# Mutations in a nanobody designed against a Mesorhizobium RelE/ParE family toxin

The target is a type II toxin-antitoxin system RelE/ParE family toxin from an unclassified Mesorhizobium.

Target sequence: MEHEVVFHPQAKVELEELYEHISERASPAIAWSFVAGIRDHCRSLSTFPARGTERTEIKPGLRIVGYRRTVSIAFAVENERVLILGIFYGGRNITPELFEERR

Starting nanobody, numbered sequentially along the chain: QVQLVESGGGLVQAGGSLRLSCAASGFIFGVPTAAWYRQAPGKEREWVAAIEVIIDEIRYADSVKGRFTISRDNAKNTVYLQMNSLKPEDTAVYYCNVRAGRRGRGSENYWGQGTQVTVSA

The two are predicted to dock like this:
């Protein structure tokens, strides 16, 4: 079964912030390559979406998968879609409060 | 400082096609949203199409769906609007807009000078 991958508005903001962060510290080309890799990894969840670690204690249905050991991708699998709820860089603590307005 | 230069406008007969370009200088595309707007004489500026560049998420106004295509070339820092099956109602000045946030907050908007598209009956 193939799921539609949808990005929550806040996850889009987090990708934009990460692009700006890497672009300033390294280069726009490196930033683009890194962020595009995250996007493509998120889109790979359209098949076999039951990946990563289930973190129900943070939010019911929440799963977290890593990317290049520096990024955590938080997502939920719903009916016929995967909702990308957040993109977290640098070992940021992932707490229930982050998802209070993310559905 | 970001500068946007539109090109590709002109006079075309109804049913024809034009391809608009928006070349950016001063920063690298890959920042969040590029869009096209248009304004006909005596009317309010209206949104036409947008691309959220990082995720390649594309949206169109209902009036242009199926006829217009927005795309980008990050290597050239350029956003395109392919306009097919043009109608006299598409006559307007077309503006390129880039919206970029520095810290995930509100955004800075950059506008080009505009390029005229005229579609004759």
């Amino acid at each position: 079964m193939e799921h539609e991958v949808v990005f929550h508005p806040q996850a889009k903001v987090e990708l934009e912030e990460l692009y700006e962060h890497i672009s300033e510290r390294a280069s726009p080309a490196i930033a683009w390559s890194f962020v595009a890799g995250i996007r493509d990894h998120c889109r790979s969840l359209s098949t076999f979406p039951a990946r990563g670690t289930e973190r129900t204690e943070i939010k019911p249905g929440l799963r977290i998968v890593g990317y290049r050991r520096t990024v955590s991708i938080a997502f939920a699998v719903e009916n016929e879609r995967v909702l990308i709820l957040g993109i977290f860089y640098g070992g940021r603590n992932i707490t229930p409060e982050l998802f209070e307005e993310r559905r | 400082q970001v500068q946007l230069v539109e090109s590709g406008g002109g006079l075309v007969q109804a049913g024809g096609s034009l391809r608009l370009s928006c070349a950016a200088s001063g920063f690298i595309f890959g920042v969040p949203t590029a869009a096209w707007y248009r304004q006909a004489p005596g009317k309010e500026r209206e949104w036409v199409a947008a691309i959220e560049v990082i995720i390649d998420e594309i949206r169109y106004a209902d009036s242009v769906k199926g006829r217009f295509t927005i795309s980008r070339d990050n290597a050239k820092n350029t956003v395109y609007l392919q306009m097919n099956s043009l109608k006299p109602e598409d006559t307007a000045v077309y503006y390129c807009n880039v919206r970029a946030g520095r810290r995930g907050r509100g955004s800075e908007n950059y506008w080009g000078q505009g390029t005229q598209v005229t579609v004759s009956a």

Every structure and binding outcome described here comes from computation, and none is measured.

## I54D, I55R, E57V and G104D

This mutant combines I54D, I55R and E57V in CDR2 with G104D in CDR3. The starting design, which is the first incumbent, cannot be placed reliably on the target, so the old residues have no assignable partners. The mutant is predicted to bind more weakly. Its placement is also uncertain, leaving no contacts to explain the decline.

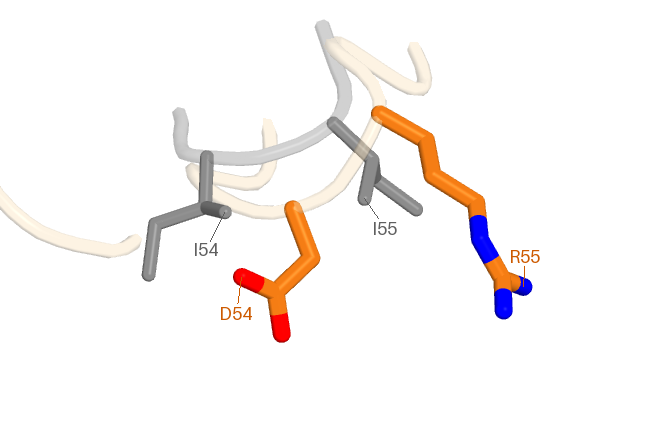
Binder mutations I54D and I55R, with the old binder overlaid on the new pose and old side chains gray, new ones orange and target residues blue in close-ups, though none of the last is near enough to draw here. Only one of the repeated predictions is pictured each time, with dashes for its possible hydrogen bonds; the description keeps to bonds found in a majority of the models.

## F29L, R102H and R103G

F29L replaces an aromatic ring in CDR1, while R102H and R103G remove arginines from CDR3. None of the old residues has a known target partner. Predicted binding is about the same, and the starting design stays. The pose remains unresolved, so the result says little about these positions.

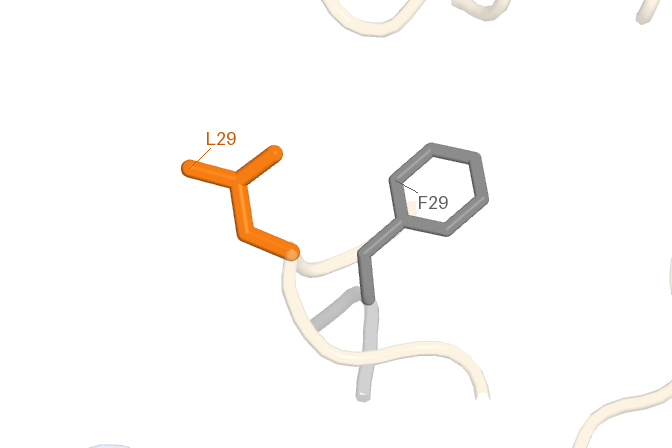
Binder mutation F29L, with no target residue near enough to draw.

## F29S

F29S puts a small, polar serine in place of the same phenylalanine, whose contacts are undefined. The mutant is predicted to bind about as tightly as the incumbent and is not kept. No dependable binding mode emerges.

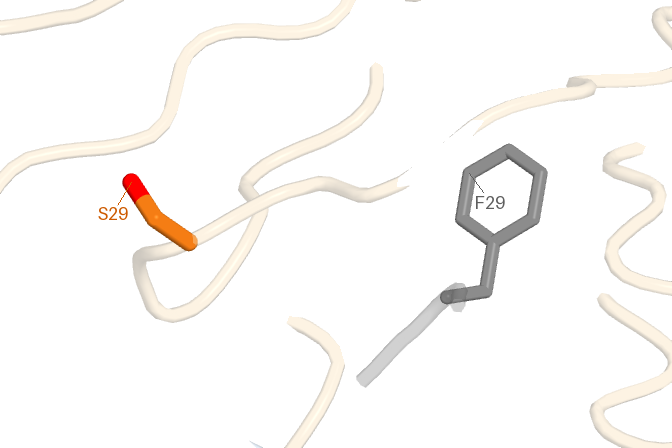
Binder mutation F29S, with the old binder overlaid on the new pose and no target residue in range.

## P32A, I55F and G101L

P32A in CDR1, I55F in CDR2 and G101L in CDR3 again alter residues without established contacts. This mutant is predicted to bind more tightly and becomes the incumbent.

A defined interface appears. Binder F55 rests against target F7, K12 and L15, and its backbone hydrogen-bonds to target R43. Binder L101 lies against target E16 and Y19, while binder A32 grazes E16. The new ring plausibly suits the nonpolar surface formed by F7, L15 and the hydrocarbon stem of K12, and losing the proline may free CDR1 to change shape. This comparison cannot divide the credit.

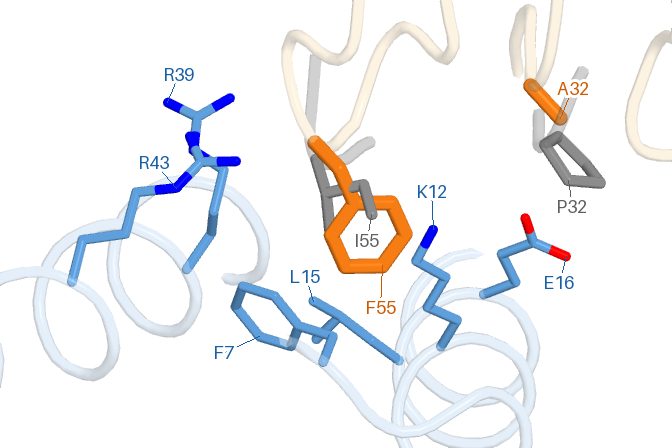
Binder mutations I55F and P32A with target F7, K12, L15, E16, R39 and R43.

## F55Y, D56N, R99T and G106L

F55Y adds a hydroxyl to the ring beside target F7, K12 and L15, and D56N neutralizes an aspartate at the fringe of target R39 and R43. R99T removes a salt bridge to target E16, and G106L enlarges a residue that skims target E20.

The mutant is predicted to bind far more weakly and is discarded. It no longer docks reliably. A hydroxyl in a nonpolar patch and a lost charge pair are both plausible costs, but neither is tested alone.

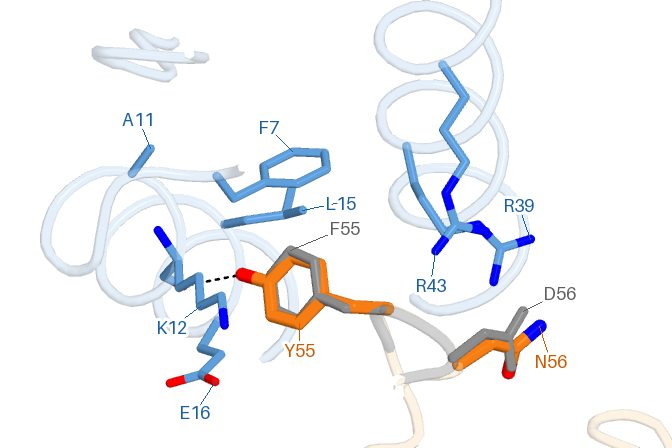
Binder mutations F55Y and D56N with target F7, K12, L15, R39 and R43.

## I54W, R99N, R102H and R103A

I54W enlarges a residue that nestles against target E16, W32 and V35 and hydrogen-bonds through its backbone to target R39. R99N, R102H and R103A remove CDR3 arginines. Of these, R99 pairs with target E16, R102 brushes target E20, and R103 forms a salt bridge to target E24 and a backbone hydrogen bond to E20.

Much weaker binding is predicted, and the incumbent stands. The pose becomes uncertain, perhaps because tryptophan crowds the site or because CDR3 loses the charge that complements the target's glutamates.

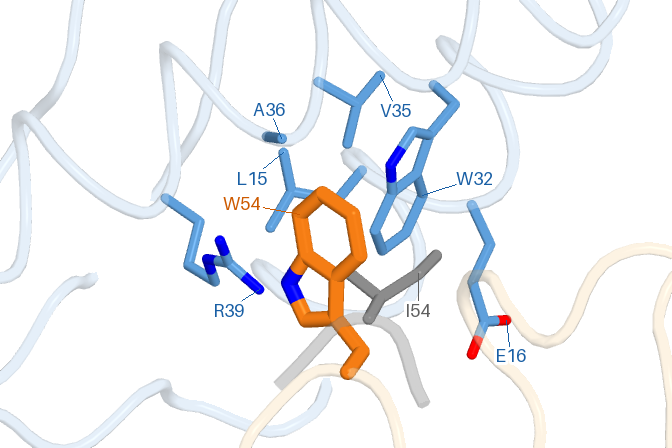
Binder mutation I54W with target L15, E16, W32, V35 and R39.

## F29Y, I54V, F55W and R103D

F29Y modifies a ring in slight contact with target Y19 and P28. I54V shortens the side chain against target E16, W32 and V35, F55W expands the one against target F7, K12 and L15, and R103D reverses the charge facing target E24.

This combination is predicted to bind far more weakly and is dropped. With no trustworthy pose, the cause is unclear, although disturbed CDR2 packing and repulsion from the target's glutamates could both contribute.

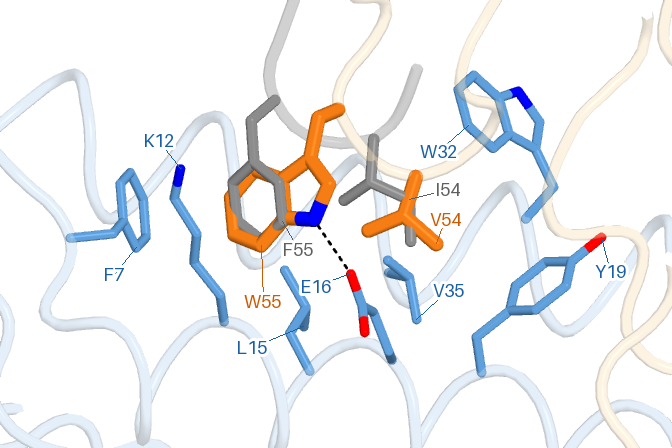
Binder mutations F55W and I54V with target F7, K12, L15, W32 and V35.

## L101G

L101G restores the original glycine, removing the side chain that lies against target E16 and Y19. Predicted binding is essentially unchanged, and the incumbent keeps its leucine.

Binder G101 makes no lasting contact, but neighboring R102 gains a salt bridge to target E17, which may compensate. The leucine appears dispensable, so the earlier gain probably owes more to P32A, I55F or both.

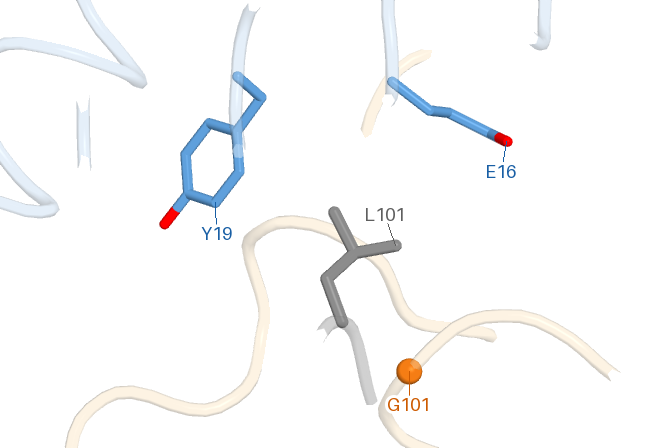
Binder mutation L101G with target E16 and Y19.

## R99H, L101R, R103D and R105H

R99H and R103D replace the arginines paired with target E16 and E24, respectively. L101R changes the leucine against target E16 and Y19, and R105H alters a residue at the edge of target E20. The mutant is predicted to bind more weakly and is set aside.

Binder R101 takes over the salt bridge to target E16, while H99, D103 and H105 hold no persistent contacts. The replacement bridge may soften the loss, but the less positive loop probably matches this acidic helix less well.

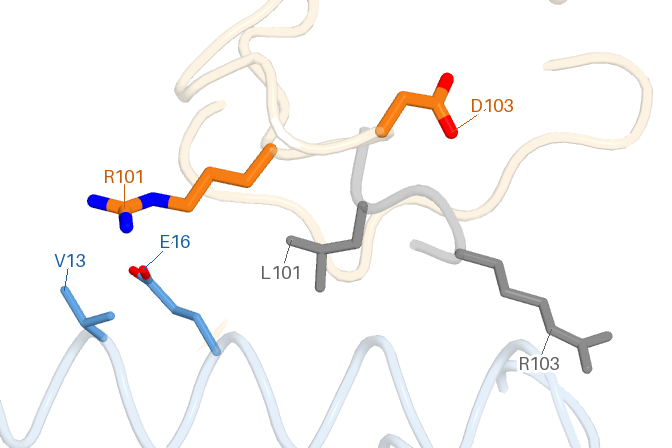
Binder mutations R103D and L101R with target V13 and E16, the old binder overlaid on the new pose.

## A32G, L101G, G104E and R105S

A32G trims a residue that grazes target E16, and L101G removes the packing against target E16 and Y19. G104E and R105S change residues that only skim target E20. The prediction shows little change in binding, and the incumbent remains.

None of the new residues engages the target consistently. The old contacts therefore seem to contribute little, and even an added negative charge is tolerated at a position that stays off the interface.

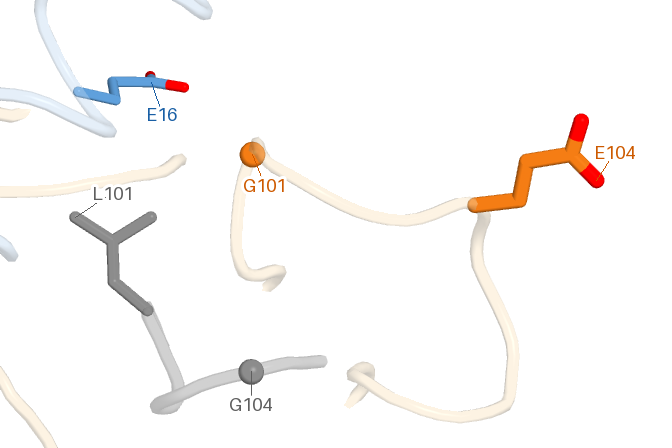
Binder mutations L101G and G104E with target E16, the old binder overlaid on the new pose.

## I54Y

I54Y alone replaces the isoleucine that sits against target E16, W32 and V35 and makes a backbone hydrogen bond to target R39. The mutant is predicted to bind more weakly and is not retained.

Its position on the target is no longer well defined. As with the mutant containing I54W, a likely explanation is that a large ring fits poorly in space suited to a compact aliphatic side chain.

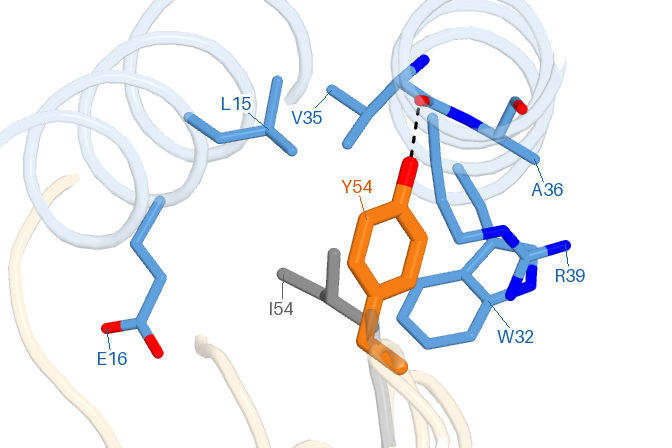
Binder mutation I54Y with target L15, E16, W32, V35 and R39.

## F29D

F29D puts aspartate in place of the CDR1 ring that lightly contacts target Y19 and P28. This mutant is predicted to bind far more tightly and becomes the incumbent.

Binder D29 settles against target P28, and binder G104 gains a hydrogen bond between its backbone and that of target E20. These modest changes do not fully explain so large a gain. The shorter side chain may let the loops seat more closely. Serine and leucine made no difference here, but both were tried before the binder had a defined pose.

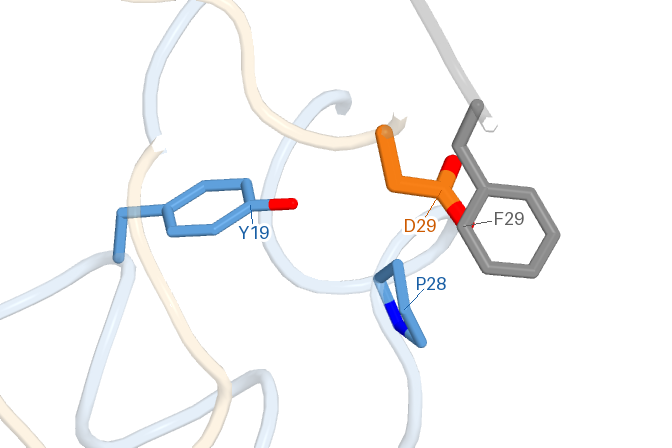
Binder mutation F29D with target Y19 and P28.

## V31I, F55D, R99K and G104L

V31I lengthens a residue that brushes target W32, and F55D places a charge where the ring meets target F7, K12 and L15. R99K changes the partner of target E16, and G104L adds a side chain where the backbone bonds to target E20.

Predicted binding is much weaker, so the incumbent is kept. The model cannot settle on a pose. Aspartate is a poor chemical match for the nonpolar patch, but any of the other mutations could be responsible.

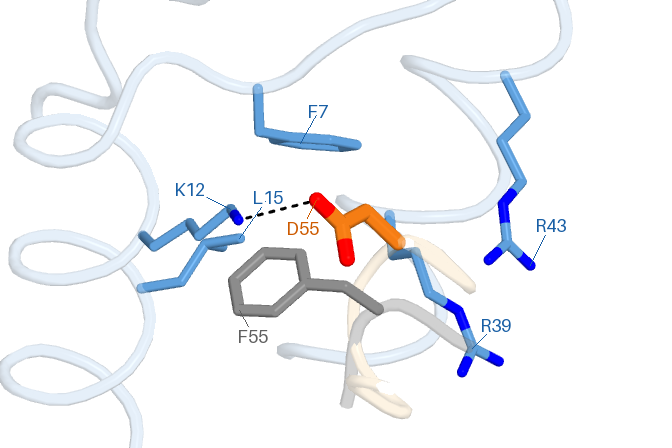
Binder mutation F55D with target F7, K12, L15, R39 and R43.

## V31A, E52K, V53T and F55W

V31A and V53T alter valines that meet target W32, the first lightly and the second closely. E52K reverses the charge paired with target K12, and F55W enlarges the ring on target F7, K12 and L15.

The mutant is predicted to bind far more weakly and is rejected. No reliable complex forms in the model. Lysine facing lysine, poorer nonpolar contact with target W32 and an oversized ring are all candidate causes.

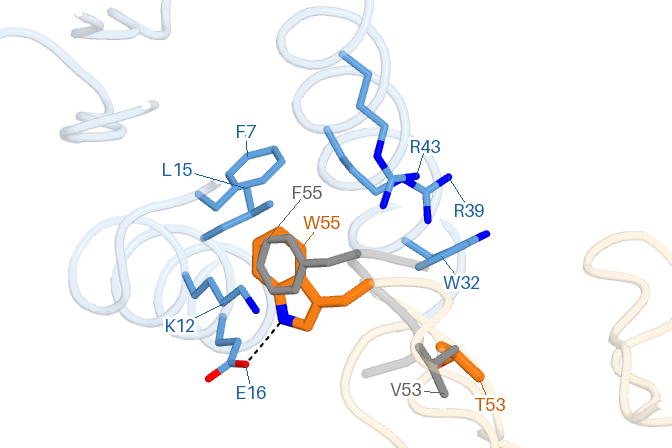
Binder mutations F55W and V53T with target F7, K12, L15 and W32.

## V31I

V31I, now alone, adds a single carbon to the valine at the margin of target W32. The result is far weaker predicted binding, and valine stays.

The defined pose disappears, which the slight original contact does not explain. The valine may help set the shape of CDR1. This mutation could by itself account for the decline of the earlier mutant containing V31I and F55D.

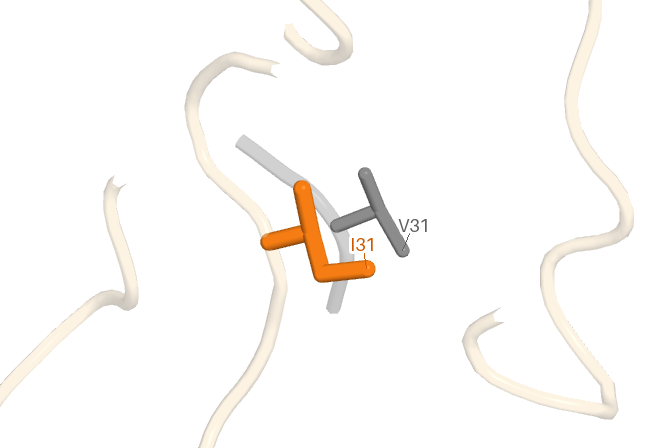
Binder mutation V31I, with no target residue close enough to show.

## D29F, I54F and L101G

D29F restores the original ring in place of the aspartate against target P28. I54F replaces the isoleucine on target W32 and V35, and L101G removes the leucine on target E16 and Y19. The mutant is predicted to bind much more weakly and is not carried forward.

The binder shifts. Its F54 contacts target W32, V35, A36 and R39, keeping the backbone bond to R39, and its V31 meets target E16. Binder F29 only grazes target W32, and G101 skims target E20. The salt bridges from binder D56 to target R39 and from binder R99 to target E16 are lost, as is the hydrogen bond from binder R103 to the target S23 backbone. Undoing F29D is a likely cause, and the ring at position 54 may help displace the binder.

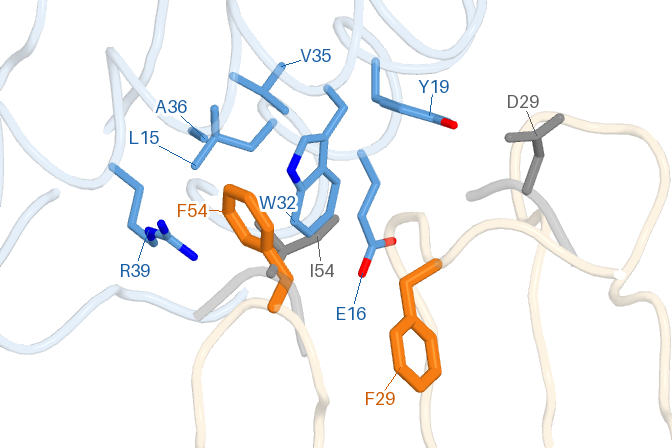
Binder mutations I54F and D29F with target Y19, W32, V35, A36 and R39.

## V53L, R99L, R103K and R105Y

V53L enlarges the residue on target W32, and R99L removes the salt bridge to target E16. R103K replaces an arginine that now lies along target S23 and P28 and hydrogen-bonds to the S23 backbone. R105Y changes a residue bordering target E20.

Binding is predicted to be far weaker, leaving the incumbent in place. The pose is unresolved. Lost pairing with target E16 may matter, and lysine may not reproduce arginine's hydrogen bonding.

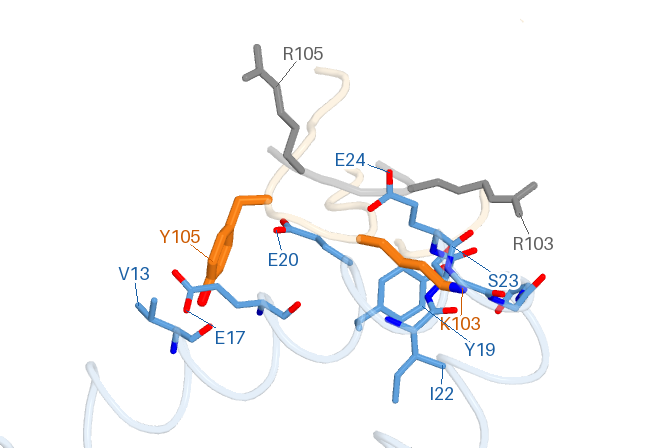
Binder mutations R103K and R105Y with target E20, S23, E24 and their neighbors, the mutant overlaid on the earlier design's pose.

## R105K

R105K swaps one positive side chain for another at the edge of target E20. The mutant is predicted to bind about as tightly as the incumbent, which is retained. Binder K105 makes the same glancing contact, consistent with a peripheral position.

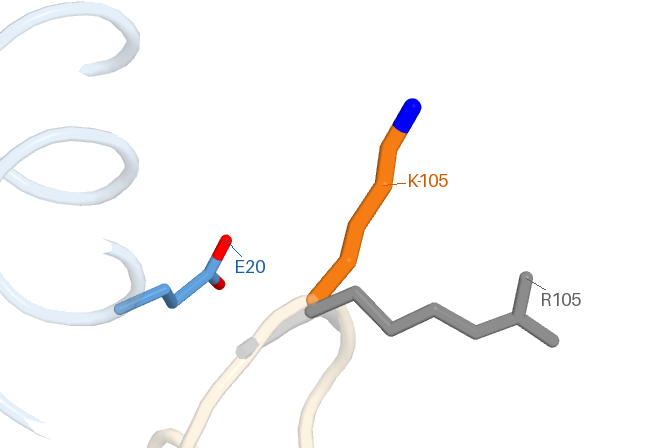
Binder mutation R105K with target E20.

## A32R, T33I, I58T and N109D

A32R lengthens the CDR1 residue that grazes target E16. T33I, I58T and N109D change residues with no sustained target contact. The mutant is predicted to bind more tightly and becomes the incumbent.

Binder R32 lies against target E16 and Y19 and forms salt bridges to target E16 and E20, while the other new residues remain off the interface. The pose shifts, bringing binder D29 against target A29 and giving binder V31 a backbone hydrogen bond to target Y19. In exchange, binder E52 leaves target K12 and approaches the like charge of target E16, binder I54 leaves target W32, and binder F55 loses its bond to target R43. An arginine reaching both glutamates is the most plausible source of the gain, although A32R is not tested alone.

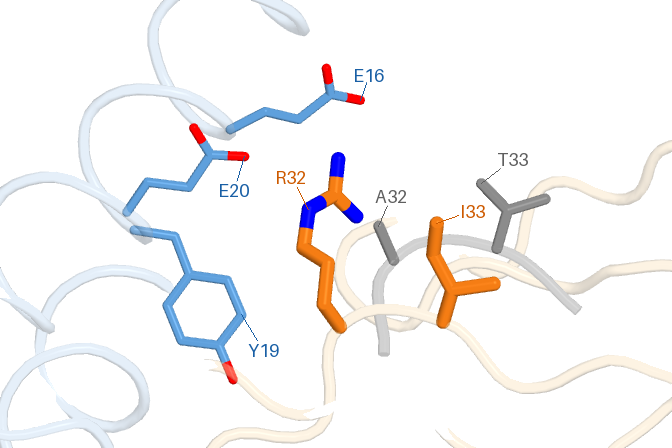
Binder mutations A32R and T33I with target E16, Y19 and E20.

## The best design and what the target favors

The best design overall carries F29D, P32R, T33I, I55F, I58T, G101L and N109D. It is predicted to bind far more tightly than the starting nanobody, with a confidently modelled interface.

Its sequence is: QVQLVESGGGLVQAGGSLRLSCAASGFIDGVRIAAWYRQAPGKEREWVAAIEVIFDETRYADSVKGRFTISRDNAKNTVYLQMNSLKPEDTAVYYCNVRALRRGRGSEDYWGQGTQVTVSA

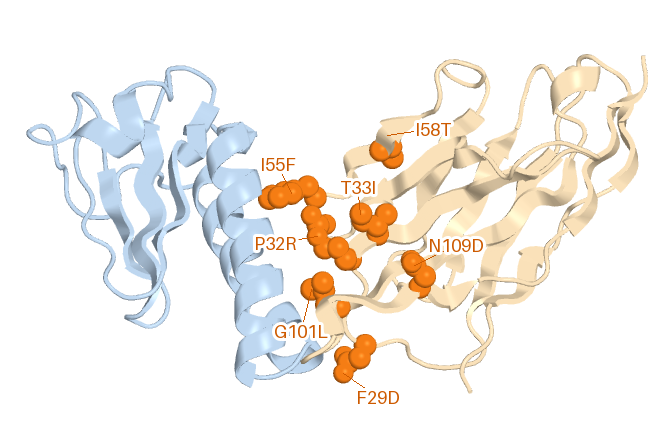
The whole final complex, with the target pale blue, the binder pale orange and side chains that differ from the start as orange spheres.

The predictions favor nonpolar CDR2 residues fitted to the target's helices. Binder F55 covers target F7, K12 and L15, binder I54 meets target L15, E16, Y19 and V35 with a backbone bond to R39, and binder V53 rests on target W32. Beside them, binder E57 pairs with target K12.

Along the target's acidic helix, the predictions favor positive side chains and backbone hydrogen bonds. Binder R32 pairs with target E16 and E20, and the backbones of binder G30 and V31 bond to target Y19. Binder R103 hydrogen-bonds to the backbone of target E24, R25 and A26, with binder G104 also bonding to E24. Binder L101 covers target Y19, E20 and S23, though it was dispensable in an earlier pose, and position 105 appears tolerant.

The clearest single preferences in the binder are aspartate over phenylalanine at 29, valine over isoleucine at 31 and isoleucine over tyrosine at 54. The predictions also argue against other large rings at 54, replacing F55, and removing R99 or R103, although that evidence comes only from combined mutations.